# Side-chain swaps in a minibinder for a thioesterase superfamily protein

The target is a thioesterase superfamily protein from Pseudomonadota. Its binding site spans the edge of a β-sheet and the neighbouring helices and loops.

Target sequence: MFQNQRQIQIEWGDCDPADIVFYPRYFAFFDASTGALFEAMGYSLRDIRGQANQVGFPMIDTRSQFYKPSKYGDIVLIESQITEVGDASFDIKHRLFNDEQLAVVCSEKRVWAGLNEQGELKAQVIPDDIRQRMLA

Starting binder, 83 residues: QIPKKYLEISIKIGIIGSDKDDDDVDGRLFLLRVRIIISRFDGDDVTSGTKDFYIDVPGALLNHSILPITDKASDFYISFFNQ

Folding the sequences together gives this model.
Amino acid sequence: MFQNQRQIQIEWGDCDPADIVFYPRYFAFFDASTGALFEAMGYSLRDIRGQANQVGFPMIDTRSQFYKPSKYGDIVLIESQITEVGDASFDIKHRLFNDEQLAVVCSEKRVWAGLNEQGELKAQVIPDDIRQRMLA
Amino acid sequence: QIPKKYLEISIKIGIIGSDKDDDDVDGRLFLLRVRIIISRFDGDDVTSGTKDFYIDVPGALLNHSILPITDKASDFYISFFNQ
Repeated sequence: MFQNQRQIQIEWGDCDPADIVFYPRYFAFFDASTGALFEAMGYSLRDIRGQANQVGFPMIDTRSQFYKPSKYGDIVLIESQITEVGDASFDIKHRLFNDEQLAVVCSEKRVWAGLNEQGELKAQVIPDDIRQRMLA
Repeated sequence: QIPKKYLEISIKIGIIGSDKDDDDVDGRLFLLRVRIIISRFDGDDVTSGTKDFYIDVPGALLNHSILPITDKASDFYISFFNQ
């Protein structure tokens, strides 16, 4: 299934008083990596969200396992891969490597979502073209 | 190989409702229940804690990971790595 990778340099503002990455930053890194995954598939997040009644793909479940901390000045590699594609939902796995060692593993679930005729947020079937790219 | 000792932070989001009168979904407030689960793994031993948050979030932010920060979760993370 489709995968992407990106490199991040840990900045001073990513860190807490203990001089290690403040843990919410990892979730922000993975969120940005999910966005980068879609861009690599050829889909603009702006265009997806610009369609009438479309919200995009909210995250409903994420889980990170933390093995090793990262520090200011570290350069980390994040590998992201689609791991499952349902009717309206899909799963992404992120692996963060520091000094070629696996430091953090994340699994997240997102749901393709939009507003129905009553203005309620509902899951929607993933468009076929996007589904095929996820499966590639 | 997964280490014998590690920390797990899990976030589960339920989107509970919103005001349907606002045509602009990006400005509409959605009520979210955000559940944070922290688990400490030490071989076969697991210690876990859970905390729920109820927050209003603009629709423009629903595409991004929502991350309530608590002093307790931060203390767990820092203490786990600062042995």

All structures and outcomes here are computed predictions that no measurement has verified. Each design is compared with the baseline, the best binder so far.

## Design 1: asparagine 63 to threonine

The binder's loop residue Asn63 hydrogen-bonds to the backbone of target Val55 and Phe57. Does threonine give the target a stronger partner?

Result: No, an equivalent one is predicted, and the baseline stays. Thr63 keeps the Phe57 bond and a backbone bond to target Arg110, which may be enough.

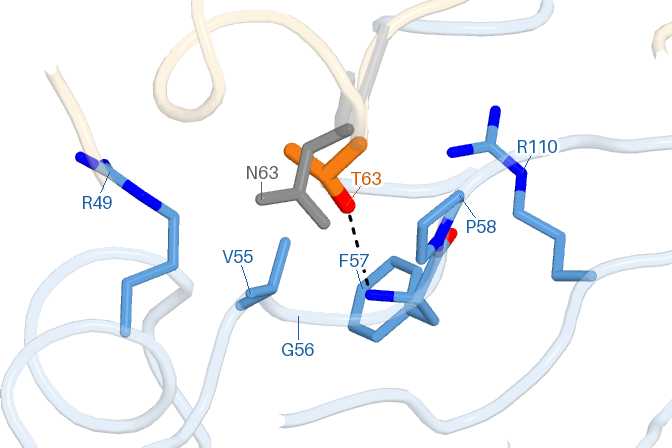
Asparagine 63 (gray) to threonine (orange), with target residues including Val55, Phe57 and Arg110 in blue. Each close-up shows one of several predicted models, with close polar atoms joined by dashes; the description keeps to bonds found in a majority of the models.

## Design 2: glutamate 8 to histidine, alanine 73 to arginine

Glu8, on the binder's first strand, forms a salt bridge with target Arg63 and hydrogen-bonds to Gln65. Ala73, on the binder's helix, touches target Tyr23. Do these swaps improve binding?

Result: No, predicted binding is far worse. The binder cannot be placed reliably. A lost salt bridge or crowding by arginine could be responsible.

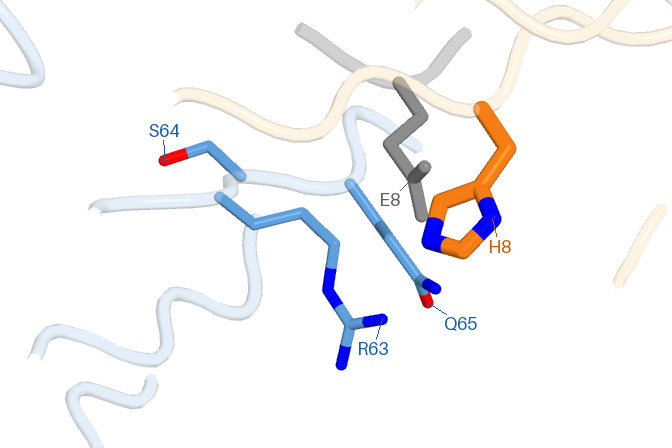
Glutamate 8 to histidine, laid onto the earlier pose beside target Arg63, Ser64 and Gln65.

## Design 3: isoleucine 11 to leucine

The binder's strand residue Ile11 rests against target Phe27 and pairs with the backbone of target Thr62. Would leucine strengthen the grip?

Result: No, it greatly weakens the modelled grip. No dependable bound arrangement emerges. Isoleucine branches close to the backbone, which probably suits both the strand and this pocket.

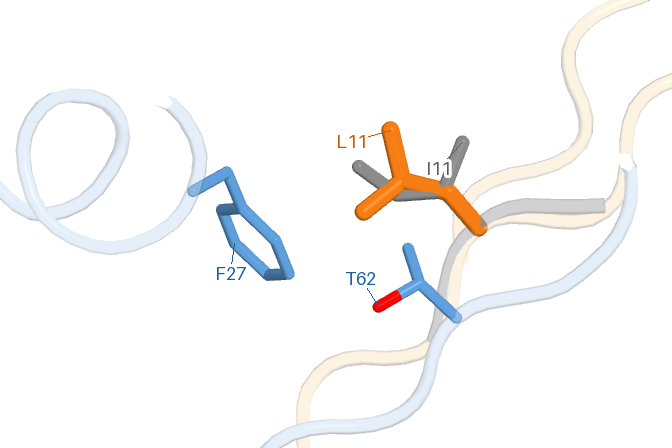
Isoleucine 11 to leucine, with target Phe27 and Thr62.

## Design 4: alanine 73 to threonine, isoleucine 78 to tyrosine

On the binder's helix, Ala73 meets target Tyr23 and Ile78 meets target Asp16. How does binding shift with these swaps?

Result: It shifts downward in the prediction. Thr73 adds a hydrogen bond to Tyr23, while Tyr78 only grazes target Asp16 and Ala18. The larger ring may fit poorly, but neither swap is tested alone.

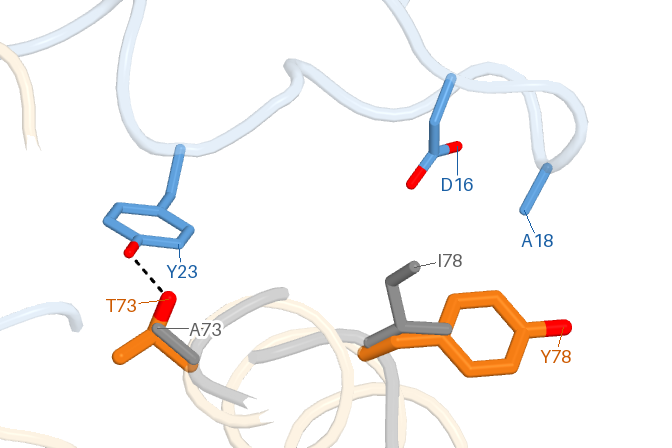
Isoleucine 78 to tyrosine and alanine 73 to threonine, with target Asp16, Ala18 and Tyr23.

## Design 5: proline 3 to leucine

Pro3, in the binder's opening loop, lies against target Tyr67. Does the leucine variant bind more tightly than the baseline?

Result: No, computed binding is much weaker. The binder's position becomes uncertain, leaving no contacts to explain the drop.

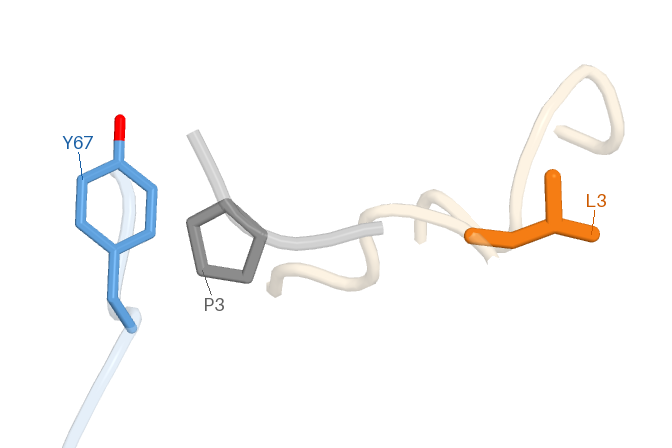
Proline 3 to leucine, laid onto the earlier pose beside target Tyr67.

## Design 6: valine 25 to aspartate, phenylalanine 81 to glutamine

The binder's loop residue Val25 touches target Leu115. Phe81, on its helix, sits among target Ile20 and Phe66 through Pro69. Do these swaps reduce the hold?

Result: No, the predicted hold becomes far firmer, and both swaps enter the baseline. Asp25 has no lasting target contact, and Gln81 lies against target Tyr23. Binder Leu7 gains contact with target Tyr23 and Phe66, and binder Phe30 with target Leu115, although binder Asp26 loses its salt bridge to target Arg49. Removing the bulky ring may let the helix settle differently, but neither swap can take sole credit.

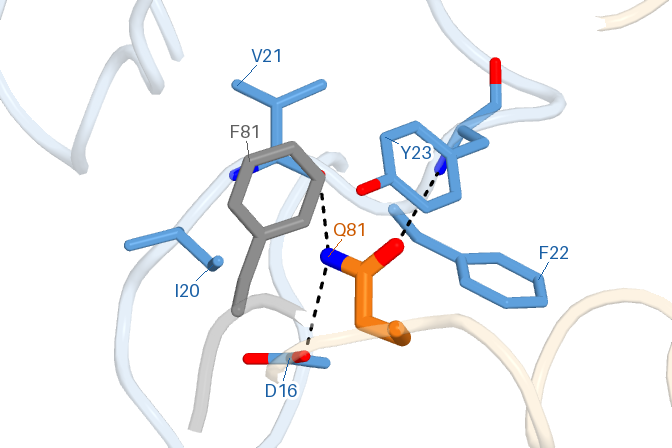
Phenylalanine 81 to glutamine, with the old binder laid onto the new pose near target Ile20, Phe22 and Tyr23.

## Design 7: proline 3 to isoleucine, arginine 40 to methionine

Binder Pro3 touches target Tyr67, while Arg40, on the binder's second strand, has no regular target contact. Do these swaps make a stronger partner?

Result: No, a far weaker one is predicted. Ile3 still touches Tyr67, but binder Ile2 no longer does, and binder Glu8 loses its salt bridge. The contacts do not show which swap is responsible.

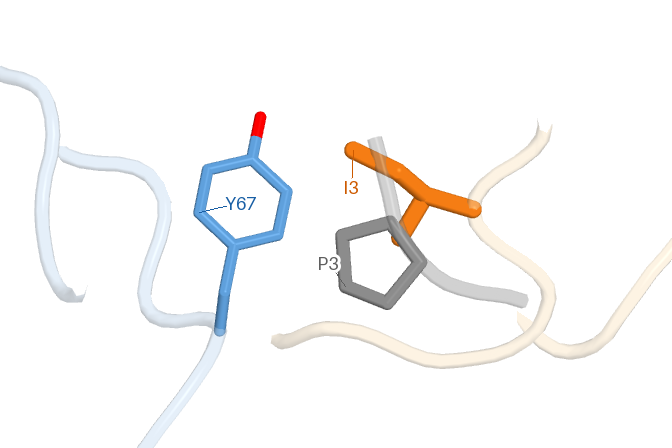
Proline 3 to isoleucine, with target Tyr67.

## Design 8: phenylalanine 30 to threonine

Phe30, on the binder's second strand, covers target Leu115 and Leu121. Does threonine make it bind better?

Result: No, it is expected to bind much worse. Thr30 holds neither leucine, and binder Arg28 loses its hydrogen bond to target Gly119. Threonine is probably too short and polar for this hydrophobic patch.

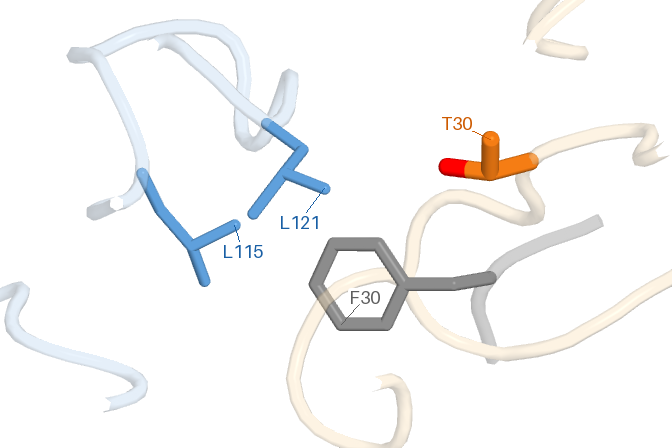
Phenylalanine 30 to threonine, with target Leu115 and Leu121.

## Design 9: proline 3 to isoleucine, tyrosine 77 to leucine

Binder Pro3 meets target Tyr67, and Tyr77, on the binder's helix, now rests on target Phe22 and Pro24. Would these swaps strengthen the grip?

Result: No, predicted binding stays roughly where it was, and the baseline stands. Ile3 makes no stable contact, Leu77 keeps Pro24, and binder Asp26 regains its salt bridge. Binder Ile2 and Glu8 suffer the same losses as in design 7, hinting that methionine 40 contributed to that drop, though leucine 77 could be compensating here.

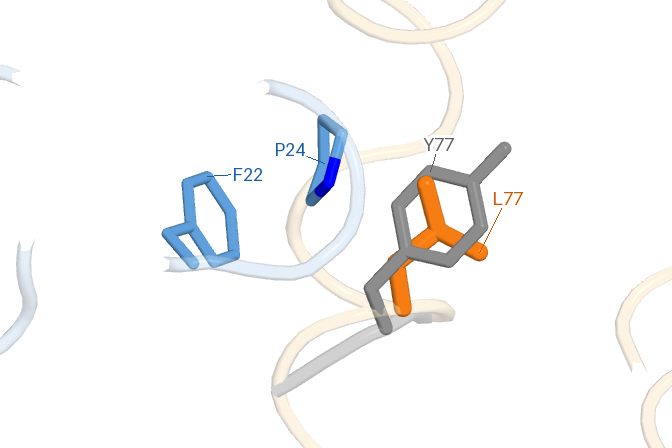
Tyrosine 77 to leucine, with target Phe22 and Pro24.

## Design 10: asparagine 63 to leucine

Binder Asn63 touches target Leu45 and Gly56 and bonds to the backbone of Val55 and Phe57. Does the leucine variant bind more tightly?

Result: No, modelled binding is weaker. Leu63 lies against Gly56 and Phe57 but loses both side-chain hydrogen bonds. Threonine keeps one and is tolerated in design 1, so this stretch of target backbone appears to need a polar partner.

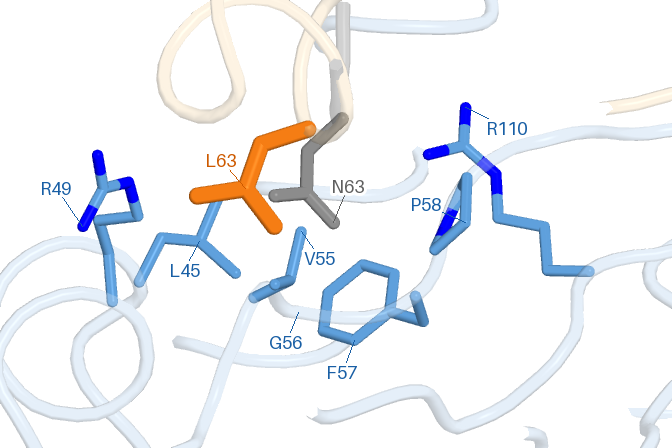
Asparagine 63 to leucine, with target Leu45, Val55, Gly56 and Phe57.

## Design 11: threonine 70 to leucine

Thr70, on the binder's helix, contacts target Pro24 and Phe27. Does leucine reduce the hold?

Result: No, the computed hold becomes firmer, and the swap joins the baseline. Leu70 touches target Pro24 and Ala28. Binder Asp26 regains its salt bridge to target Arg49, while binder Phe30 leaves target Leu115. A longer, nonpolar side chain likely suits this hydrophobic face of the target's helix.

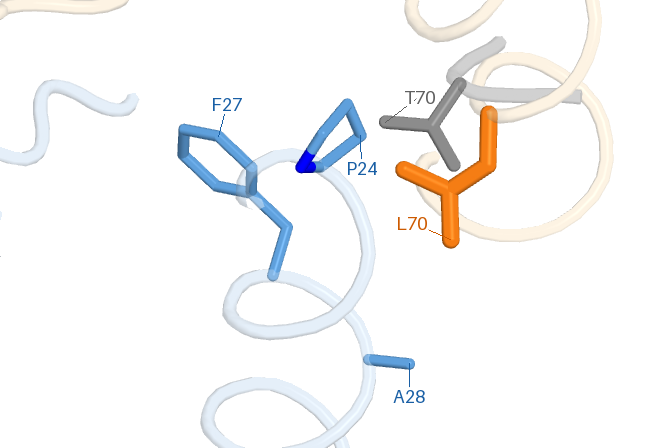
Threonine 70 to leucine, with target Pro24, Phe27 and Ala28.

## Design 12: isoleucine 9 to valine, isoleucine 78 to leucine

The binder's strand residue Ile9 contacts target Phe27 and Phe66, and its helix residue Ile78 now meets target Phe22. How does binding shift, if at all?

Result: Predicted binding hardly shifts, so neither swap is kept. Both residues retain their contacts, and Val9 adds target Tyr23. Valine preserves isoleucine's branching near the backbone, which may keep the strand in shape.

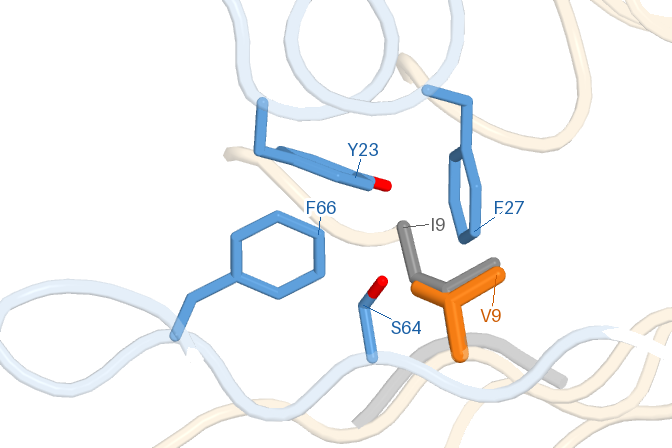
Isoleucine 9 to valine, with target Tyr23, Phe27, Ser64 and Phe66.

## Design 13: leucine 7 to tyrosine, isoleucine 13 to arginine

On the binder's first strand, Leu7 touches target Tyr23 and Phe66, and Ile13 touches target Met59 and Ile60. Do these swaps give the target a stronger partner?

Result: No, a much weaker one is expected. Both backbone pairings survive, but Tyr7 loses Tyr23 and Arg13 no longer nestles against Ile60. Binder Lys12 also loses its salt bridge to target Asp61. Added bulk, added charge or both may disturb the hydrophobic fit.

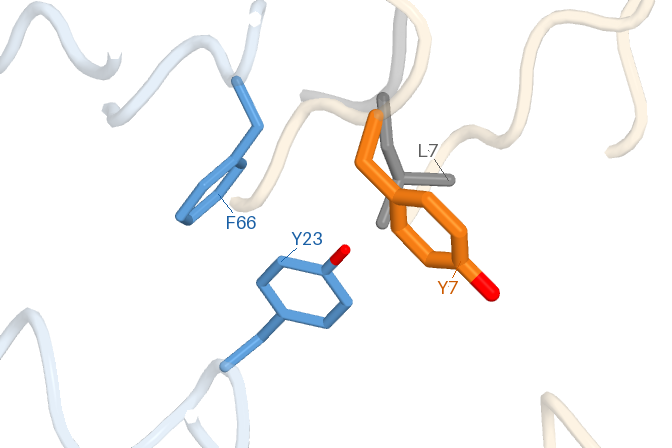
Leucine 7 to tyrosine, with target Tyr23 and Phe66.

## Design 14: isoleucine 15 to proline, serine 18 to aspartate

Further along that binder strand, Ile15 contacts target Pro58 and Leu121, and Ser18 brushes target Gly119. Do these swaps improve binding?

Result: No, predicted binding is far worse. Neither new residue stays in contact, and binder Asp26 and Arg28 lose their polar links to the target. Proline plausibly distorts the strand, though aspartate may also contribute.

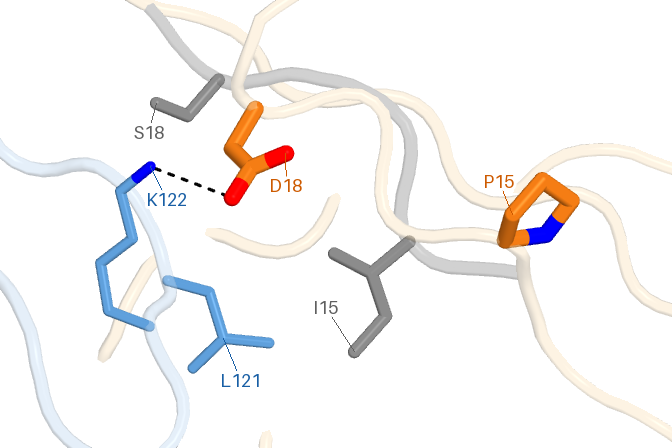
Isoleucine 15 to proline and serine 18 to aspartate, with the old binder laid onto the new pose near target Leu121 and Lys122.

## Design 15: alanine 73 to valine

The binder's helix residue Ala73 now only skims target Pro24. Would valine strengthen the grip?

Result: No, modelled binding stays about level, and the baseline remains. Val73 makes fuller contact with Pro24, but binder Ile13 loses target Met59, perhaps offsetting the gain.

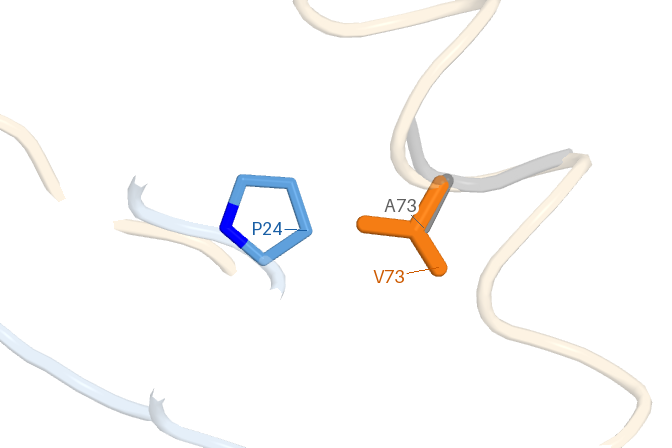
Alanine 73 to valine, with target Pro24.

## Design 16: arginine 28 to methionine

The binder's loop residue Arg28 hydrogen-bonds to the backbone of target Gly119. How does binding shift with methionine?

Result: No real shift is predicted, and the swap is not kept. Met28 lightly touches target Leu115 and Gly119 without that bond, suggesting it is dispensable.

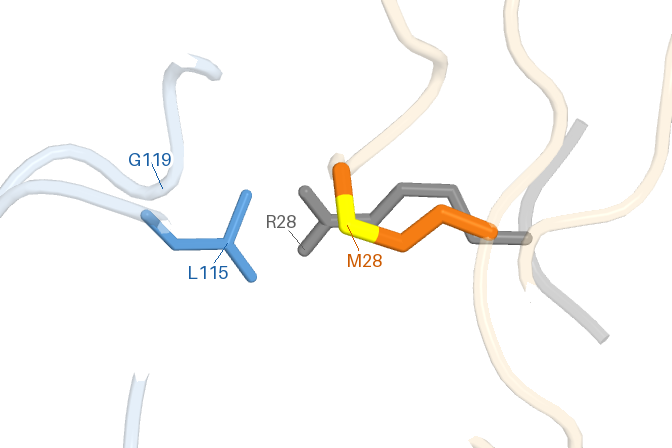
Arginine 28 to methionine, with target Leu115 and Gly119.

## What this target wants from a binder

Design 11 is the best overall, with predicted binding far above the start. It carries valine 25 to aspartate, threonine 70 to leucine and phenylalanine 81 to glutamine.

Final binder: QIPKKYLEISIKIGIIGSDKDDDDDDGRLFLLRVRIIISRFDGDDVTSGTKDFYIDVPGALLNHSILPILDKASDFYISFQNQ

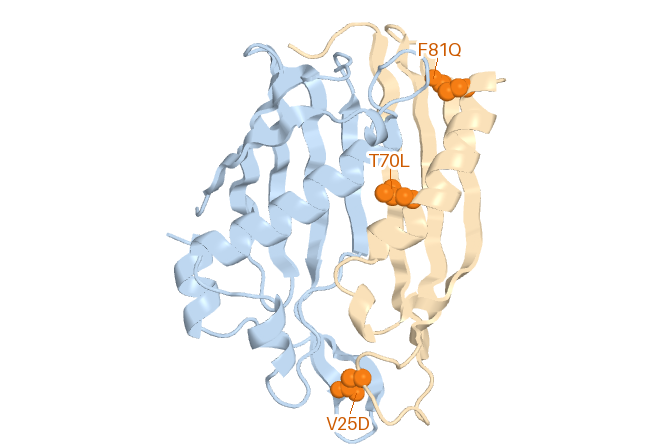
The whole final complex, with the target pale blue, the binder pale orange and side chains that differ from the start as orange spheres.

The predictions favor a binder strand whose residues 7, 9, 11 and 13 pair with the backbone of target Phe66, Ser64, Thr62 and Ile60. These binder positions and position 15 suit aliphatic side chains, with isoleucine preferred over leucine at 11. On the strand's other face, Glu8 and Lys12 complement target Arg63 and Asp61.

Elsewhere on the binder, they favor a large hydrophobic residue at 30 against target Leu121, a hydrogen-bonding side chain at 63 for the target's backbone, and leucine at 70 against target Pro24 and Ala28. Binder Asp25 and Gln81 are favored as a pair.

They argue against leucine at binder positions 3, 11 or 63 and threonine at 30. Bulkier or charged residues on the strand's hydrophobic face, and proline within the strand, also look risky, although that evidence comes only from paired swaps.